The target was a cupin type-2 domain-containing protein from Chloroflexota.

Target sequence: MGVIHRLQSQEHGELRWEGVPVRAYGPENSRAKDATRQILIGNDEGAQNFHLRYFAVQPGGHTSLDQHAHDHGVYVLHGRARLRLGDEEHEVRAGDAIYIPGNEVHQFFALGDEAFGFLCVVPAKR

Starting minibinder sequence: QHFDPARFRRMTKAQKIAVFEYWLNLLVYLQREIHYYRMARNRRGRLSRREQRILDRAERANREVLVILQFADGVAVENGFDVSDIEGLM

Predicted complex (target, then binder):
């Protein structure tokens, strides 16, 4: 049975979806700073092949430095960020689509005074 | 440090999380080191022999850590918990 999570509101530049918990990566996680995650489509929805996740990074914040076997499809919804992708650095912004290959090192750093938000598609975990 | 798959499977959830965090922290350290030397090589065209040995060892270690993390992630999933919450955002 299909599931709809309606976009409800925006708080401090961060989007919120009905029925989706927000995970904050706060002071206890030194690998990321001022970032949150919402799993829009994942195990709770019965997704078998992929997860769709939304991440928000407040000004001055960043994601963890990550490297793992699965790839990512990323679509930027709002804000700007500096992206480390492998050995390259890029500025990315709303409307950009980004493919992160498996085992490629990546990290986003929010730029400016607007929250940076993106959708991320990954394979479902078995 | 040595990773033992059979011992890992027998660990408690708290122990598994601690082991996973250890290898994640090592991954971050190795990637910072690899990046430093790769960028130095890009600027200079090549590394000294000593620098190249450091980079080669770091790259080998990084590949080993990735295998460990992938295995550990699979075991966590089998045991009904998700270590991605401690890996960060991606």

All structures and outcomes below were predicted computationally, not measured, and real binding may differ.

## Variant 1: positions 35, 88 and 89

Mutating the starting binder's histidine 35 to arginine, glycine 88 to tryptophan and leucine 89 to valine gave a large predicted loss. His35, on helix 2, had rested against target Arg84 and Asp87. In the binder's C-terminal loop, Gly88 had made a backbone hydrogen bond to target Tyr25, while Leu89 made only light contact. The variant could not be placed reliably on the target, and no single mutation could be blamed. The starting sequence remained the working design.

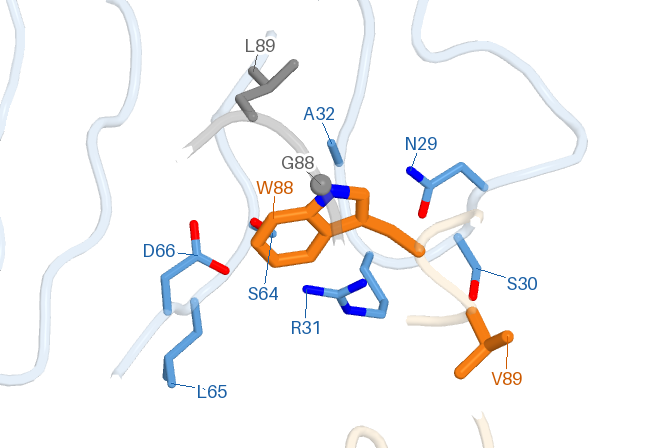
Glycine 88 to tryptophan and leucine 89 to valine, overlaid on the earlier pose near target Arg31, Ser64 and Asp66, with old side chains gray, new ones orange and target residues blue. In every panel, a dashed line is a polar contact in that particular model; the discussion ignores those that don't recur across predictions.

## Variant 2: position 90

Changing methionine 90 to tyrosine was predicted to impair binding. Met90, the binder's last residue, had sat among target Phe55, His72, His106, Phe108 and Phe118, with a backbone hydrogen bond to Asp66. No dependable binding pose emerged with tyrosine. Its rigid ring and hydroxyl may fit this largely aromatic pocket less well than a slimmer hydrophobic chain.

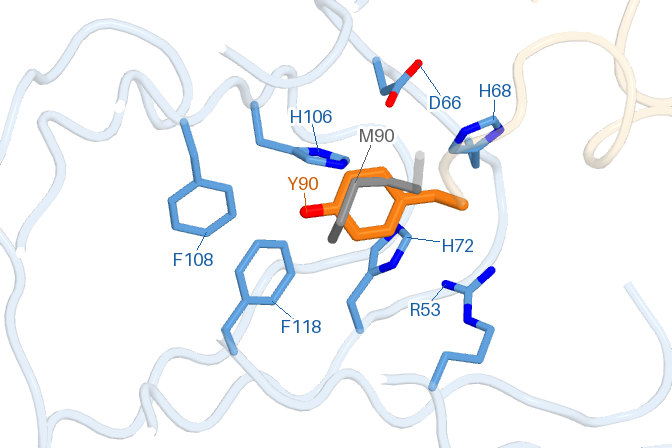
Methionine 90 to tyrosine, with target Asp66, His72, His106, Phe108 and Phe118.

## Variant 3: position 31

With glutamine 31 to isoleucine, on helix 2, the modelled interaction became much stronger. Gln31 had lain against target Leu65 and Val105 and hydrogen-bonded to Gln67. Ile31 gave up that bond but nestled against all three residues, and binder Arg32 and Met90 picked up contacts with target Leu65 and Thr63, respectively.

A branched hydrocarbon probably suited the nonpolar patch better than an amide, which is costly to strip of water. The gain came despite the loss of a few other contacts, including a hydrogen bond from binder Ser84 to target Arg37. This variant became the working design.

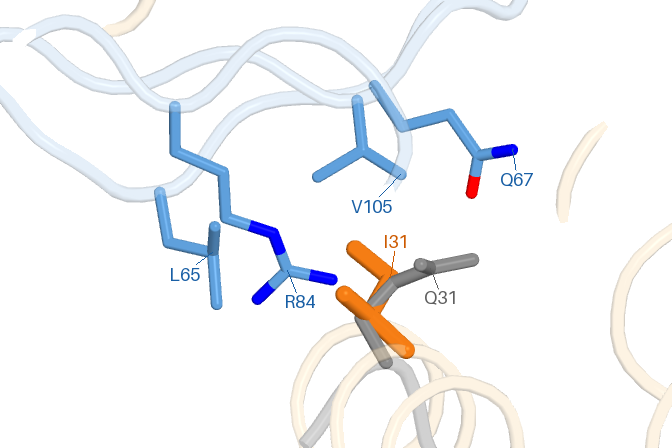
Glutamine 31 to isoleucine, beside target Leu65, Gln67, Arg84 and Val105.

## Variant 4: positions 25, 32 and 42

Three mutations on helix 2, asparagine 25 to aspartate, arginine 32 to glutamate and asparagine 42 to arginine, together produced a predicted gain. Asp25 formed a salt bridge with target Arg31 where there had been a hydrogen bond. Arg32 had leaned on target Leu65, whereas Glu32 paired with target Arg84. Arg42 reached target Glu88 from a position that had lacked a steady partner.

Each new side chain met an opposite charge, which plausibly explained the gain, although this comparison could not apportion the credit. All three were carried forward.

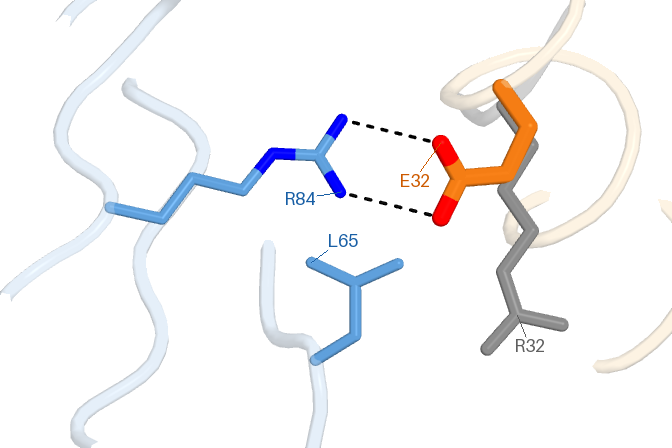
Arginine 32 to glutamate, with target Leu65 and Arg84.

## Variant 5: position 66

On helix 3, mutating leucine 66 to lysine weakened the modelled interaction. Leu66 had rested against target Gln67 and Asn103. Lysine kept the first contact and hydrogen-bonded to Asn103, while binder Val77 lost touch with target Lys125. The new bond may not have repaid the cost of putting a charge where leucine had covered the surface, and Leu66 stayed.

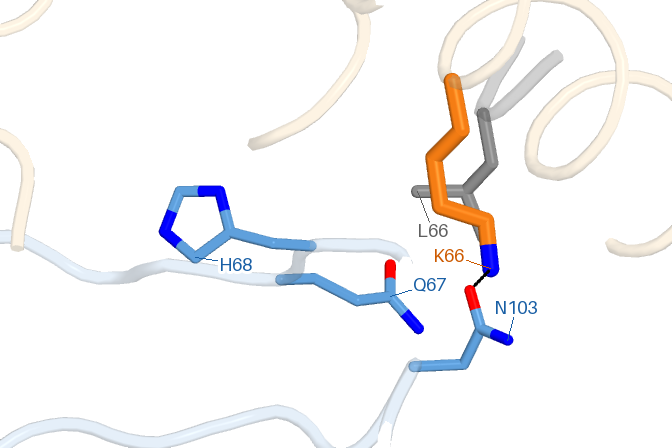
Leucine 66 to lysine, near target Gln67, His68 and Asn103.

## Variant 6: position 35

Histidine 35 to arginine, this time alone, led to a predicted loss. In the working design, His35 lay against target Asp87 and hydrogen-bonded to it. Arginine instead made a salt bridge with target Glu89, but brought its positive charge close to target Arg84. That repulsion and the lost Asp87 contacts probably outweighed the new pairing, and the mutation was dropped.

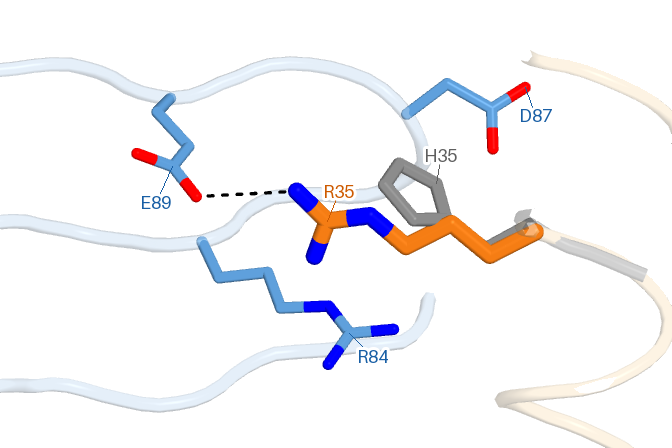
Histidine 35 to arginine, among target Arg84, Asp87 and Glu89.

## Variant 7: position 15

Predicted binding was essentially unchanged by glutamine 15 to glutamate. Neither side chain at this helix 2 position held a lasting contact with the target, so the added charge presumably had little to act on. Binder Asp73 settled against target Lys125 without evident benefit. The working design kept Gln15.

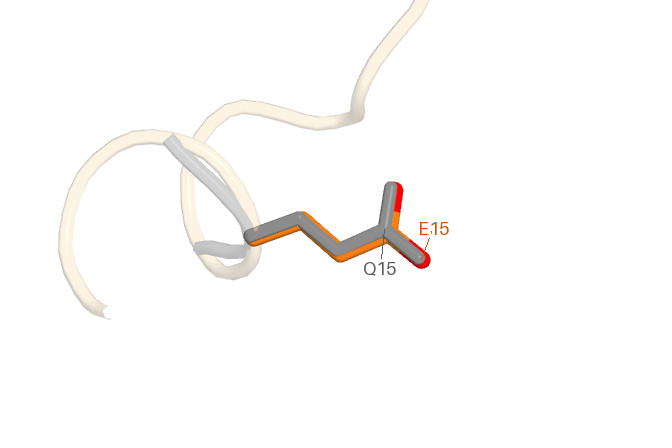
Glutamine 15 to glutamate, with no target residue near enough to be shown.

## Variant 8: position 32

A predicted loss followed the mutation of glutamate 32 to isoleucine. The salt bridge to target Arg84 disappeared, and isoleucine only grazed target Leu65. A new hydrogen bond from binder His35 to Arg84 did not make up the difference. Unlike its neighbor at 31, position 32 seemed better served by an acid than by a hydrophobic group, and Glu32 was retained.

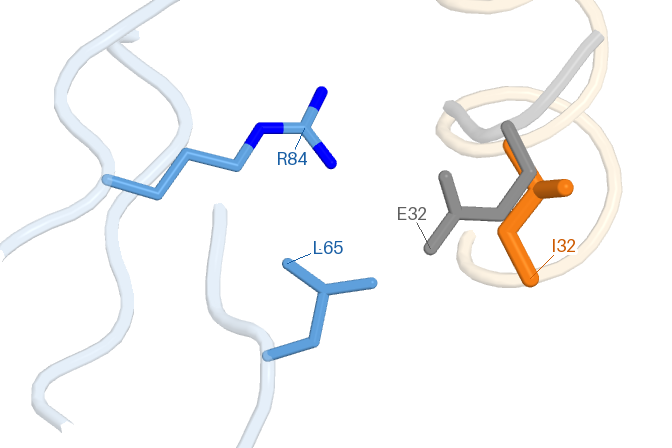
Glutamate 32 to isoleucine, beside target Leu65 and Arg84.

## Variant 9: position 35

The modelled interaction got weaker on changing histidine 35 to valine. Valine still touched target Asp87, but its side chain could not hydrogen-bond to it. Asp87 also exchanged its salt bridge with binder Arg38 for one with binder Arg42. Taken with the arginine result, this suggested that the site favored a hydrogen-bonding group without a permanent positive charge. His35 stayed.

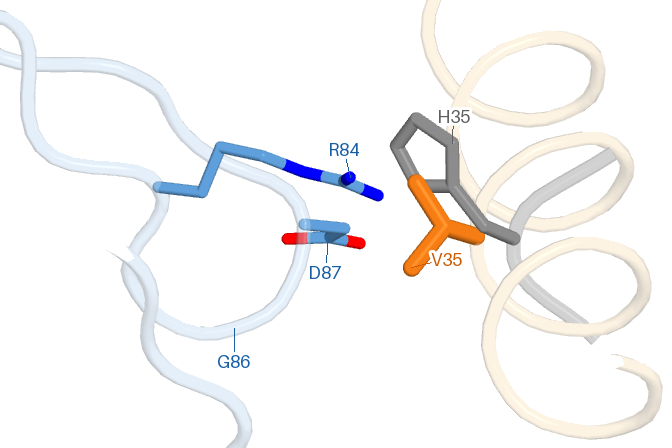
Histidine 35 to valine, with target Arg84, Gly86 and Asp87.

## Variant 10: positions 31, 35 and 42

Combining isoleucine 31 to glutamate, histidine 35 to arginine and arginine 42 to tyrosine was predicted to impair binding severely. The old residues had engaged the target's Leu65 and Val105 patch, Asp87 and Glu88, respectively. The variant's placement was too uncertain to assign new contacts. A charge on the nonpolar patch may have added to the cost already seen for Arg35, but the effects could not be separated. None was kept.

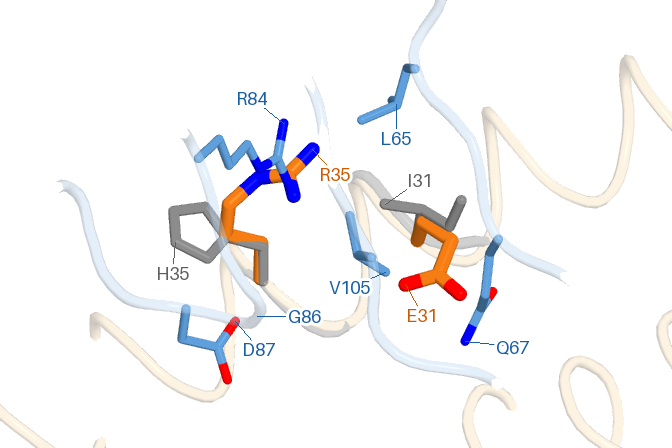
Isoleucine 31 to glutamate and histidine 35 to arginine, overlaid on the earlier pose near target Leu65, Arg84, Asp87 and Val105.

## Variant 11: position 77

Mutating valine 77 to tyrosine, on helix 3, made little difference to predicted binding. Both side chains lay against target Lys125 and Arg126, and tyrosine added a hydrogen bond to target Asn43. Such a bond may gain little when it merely replaces bonds to water. The working design kept Val77.

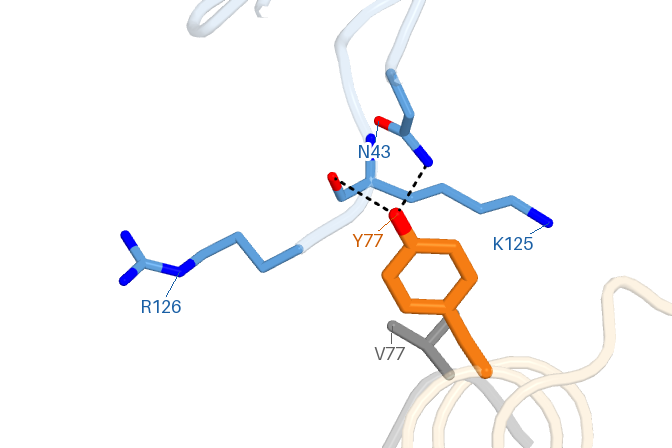
Valine 77 to tyrosine, near target Asn43, Lys125 and Arg126.

## Variant 12: position 39

Methionine 39 to histidine, on helix 2, resulted in a predicted loss. Met39 had leaned against target Asp87, whereas histidine found no consistent partner, and binder His35 also lost its close packing with Asp87. The flexible methionine may have helped seat this part of the helix in a way the shorter ring could not. It was retained.

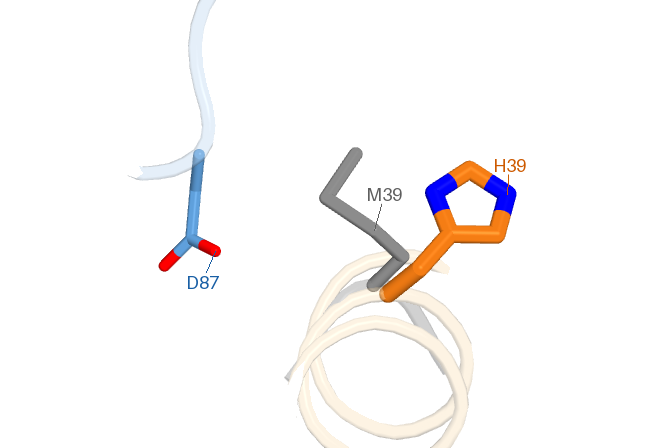
Methionine 39 to histidine, with target Asp87.

## Variant 13: positions 35, 89 and 90

With histidine 35 to arginine, leucine 89 to arginine and methionine 90 to glutamine, the modelled interaction became far weaker. Arg35 again paired with target Glu89 while sitting near the like charge of Arg84. Arg89 pressed against target Asp66, which leucine had only brushed. Gln90 preserved contacts with target Phe55, Thr63 and Asp66 and added a hydrogen bond to Thr63.

A polar amide may have been a poor match for the aromatic pocket, but the contacts did not fully explain the size of the loss, and neither loop mutation was isolated. The variant was set aside.

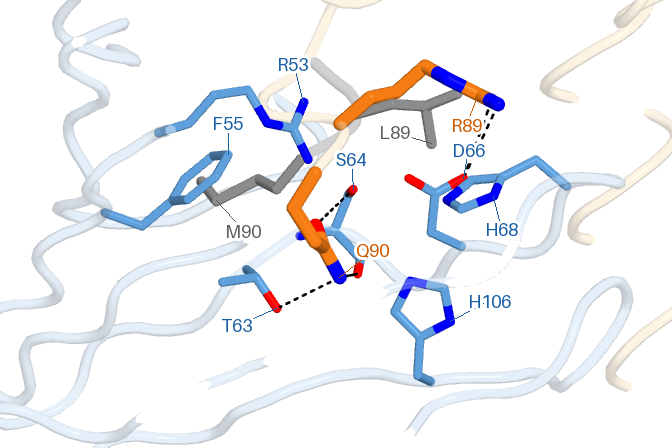
Methionine 90 to glutamine and leucine 89 to arginine, with target Phe55, Thr63, Ser64 and Asp66.

## Variant 14: position 87

Changing glutamate 87 to phenylalanine, on helix 4, was predicted to improve binding. Glu87 had made only glancing contact with target Arg31, despite their opposite charges. Phe87 lay against target Asn29, and its backbone hydrogen-bonded to that of Arg31. Binder Leu89 also came to rest on Arg31. The broad ring probably helped settle the end of the binder against this target loop, and it joined the working design.

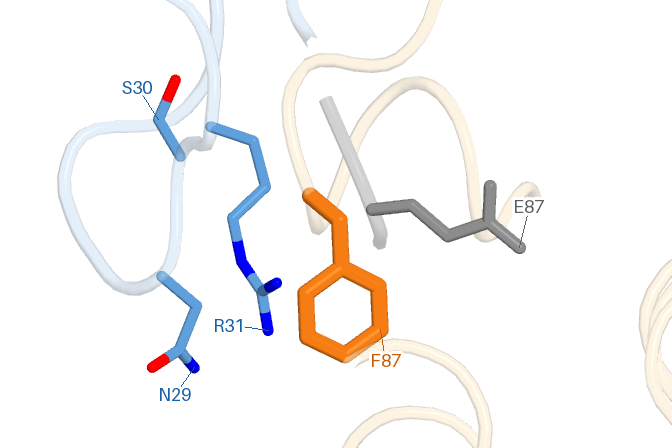
Glutamate 87 to phenylalanine, beside target Asn29, Ser30 and Arg31.

## Variant 15: position 25

Returning aspartate 25 to asparagine gave neither a clear predicted gain nor a loss. The salt bridge with target Arg31 reverted to a hydrogen bond, and binder Asp82 lost its pairing with target Arg37. A neutral polar group appeared sufficient here, suggesting that Asp25 was not the main source of the gain in variant 4. The working design still carried Asp25.

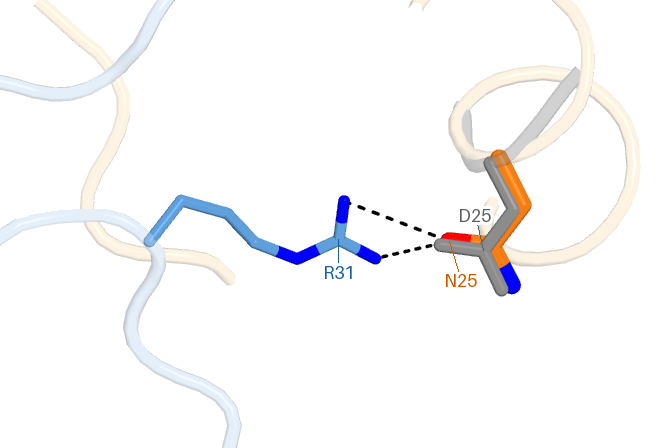
Aspartate 25 to asparagine, with target Arg31.

## Variant 16: position 42

The modelled interaction held about steady after mutating arginine 42 to lysine. Lysine preserved the positive charge but not the salt bridge to target Glu88. That bridge may have contributed little, or new contacts from binder Val77 and Ser84 to target Arg126 and Lys125 may have offset its loss. Arg42 remained.

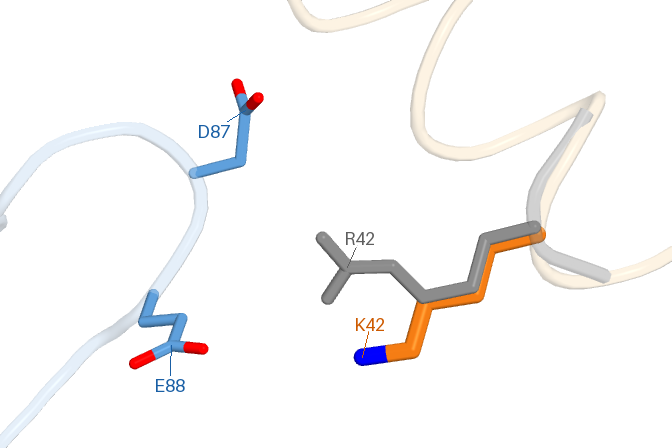
Arginine 42 to lysine, near target Asp87 and Glu88.

## Variant 17: position 70

Glutamine 70 to aspartate, on helix 3, left predicted binding much as it was. Both residues only skimmed target Ala69, consistent with a tolerant position at the rim of the interface. A new contact between binder Leu27 and target Gln67 brought no clear advantage, and the mutation was not adopted.

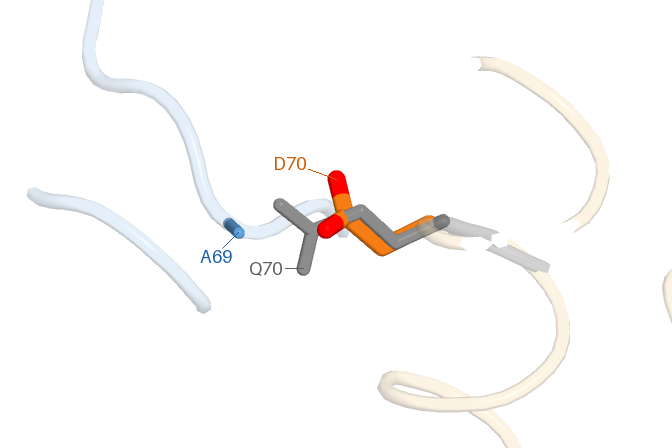
Glutamine 70 to aspartate, beside target Ala69.

## Variant 18: position 86

No appreciable change in binding was predicted for isoleucine 86 to leucine, on helix 4. Isoleucine had lightly touched target Asn29 and Ser30, and leucine made similarly faint contact with target Arg23 and Asn29. The two isomers seemed interchangeable here, even though binder Asp82 lost its salt bridge to target Arg37. Ile86 was kept.

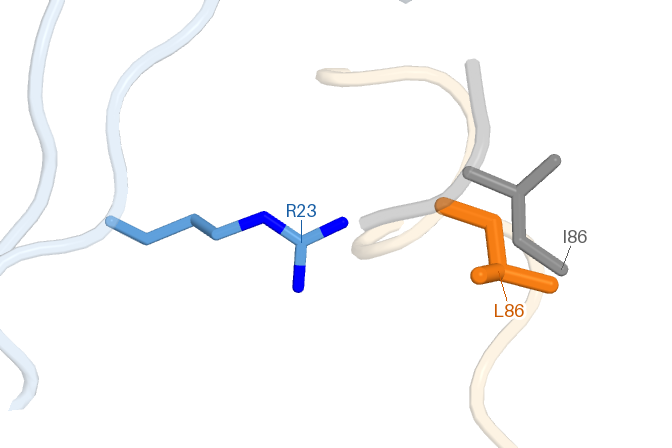
Isoleucine 86 to leucine, with target Arg23.

## Variant 19: position 90

Mutating methionine 90 to isoleucine left the modelled interaction about as strong as before. Isoleucine retained contacts with target Phe55, Thr63, His106 and Phe108 and the backbone hydrogen bond to Asp66. It lost those with target His72 and Phe118 and the backbone bonds to Arg53 and Ser64, and binder Phe87 and Leu89 disengaged from target Arg31. An aliphatic side chain occupying much of the pocket was apparently enough. Met90 stayed.

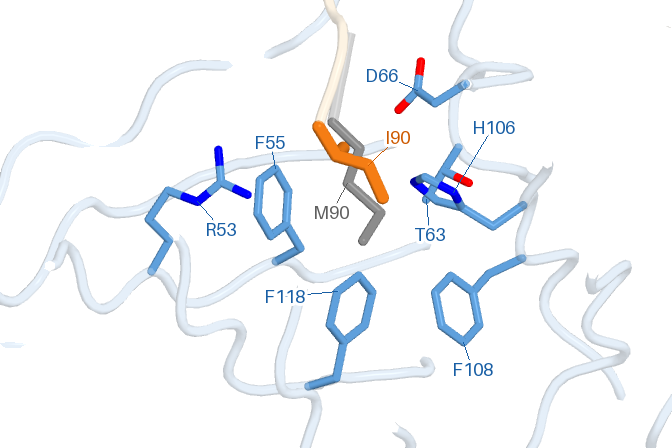
Methionine 90 to isoleucine, among target Phe55, Thr63, His106, Phe108 and Phe118.

## What the predictions favored

The best design overall was variant 14, a large predicted gain over the start. It carried asparagine 25 to aspartate, glutamine 31 to isoleucine, arginine 32 to glutamate, asparagine 42 to arginine and glutamate 87 to phenylalanine.

Final sequence: QHFDPARFRRMTKAQKIAVFEYWLDLLVYLIEEIHYYRMARRRRGRLSRREQRILDRAERANREVLVILQFADGVAVENGFDVSDIFGLM

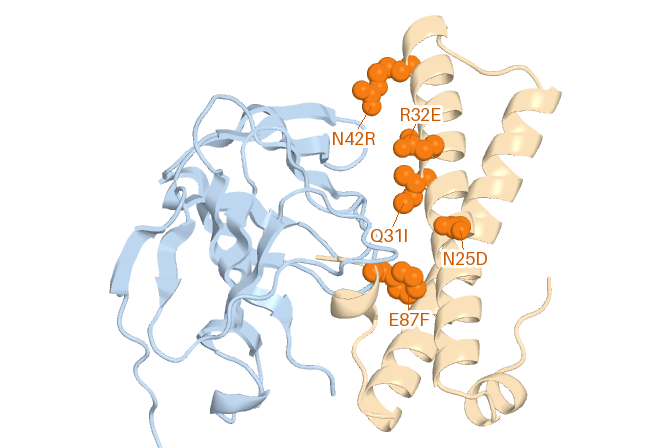
The final complex, with the target pale blue, the binder pale orange and side chains that differ from the start shown as orange spheres.

The predictions favored three hydrophobic anchors on the binder: isoleucine at 31 against target Leu65 and Val105, phenylalanine at 87 against target Asn29, and methionine or isoleucine at 90 in the target pocket around Phe55, His106 and Phe108. Along helix 2, they favored an acid at 32 facing target Arg84 and histidine at 35 hydrogen-bonding to target Asp87. Binder Met39 and Leu66 each fared better than the one replacement tried, while positions 15, 25, 42, 70, 77 and 86 tolerated their single mutations.

The choices predicted to impair binding were arginine at 35 beside target Arg84, nonpolar replacements that removed the polar bonds at 32 or 35, glutamine in place of isoleucine at 31, histidine at 39, lysine at 66 and bulky tyrosine at 90. A new hydrogen bond or salt bridge did not by itself ensure a predicted gain, and how well the whole side chain suited its surroundings appeared to matter more.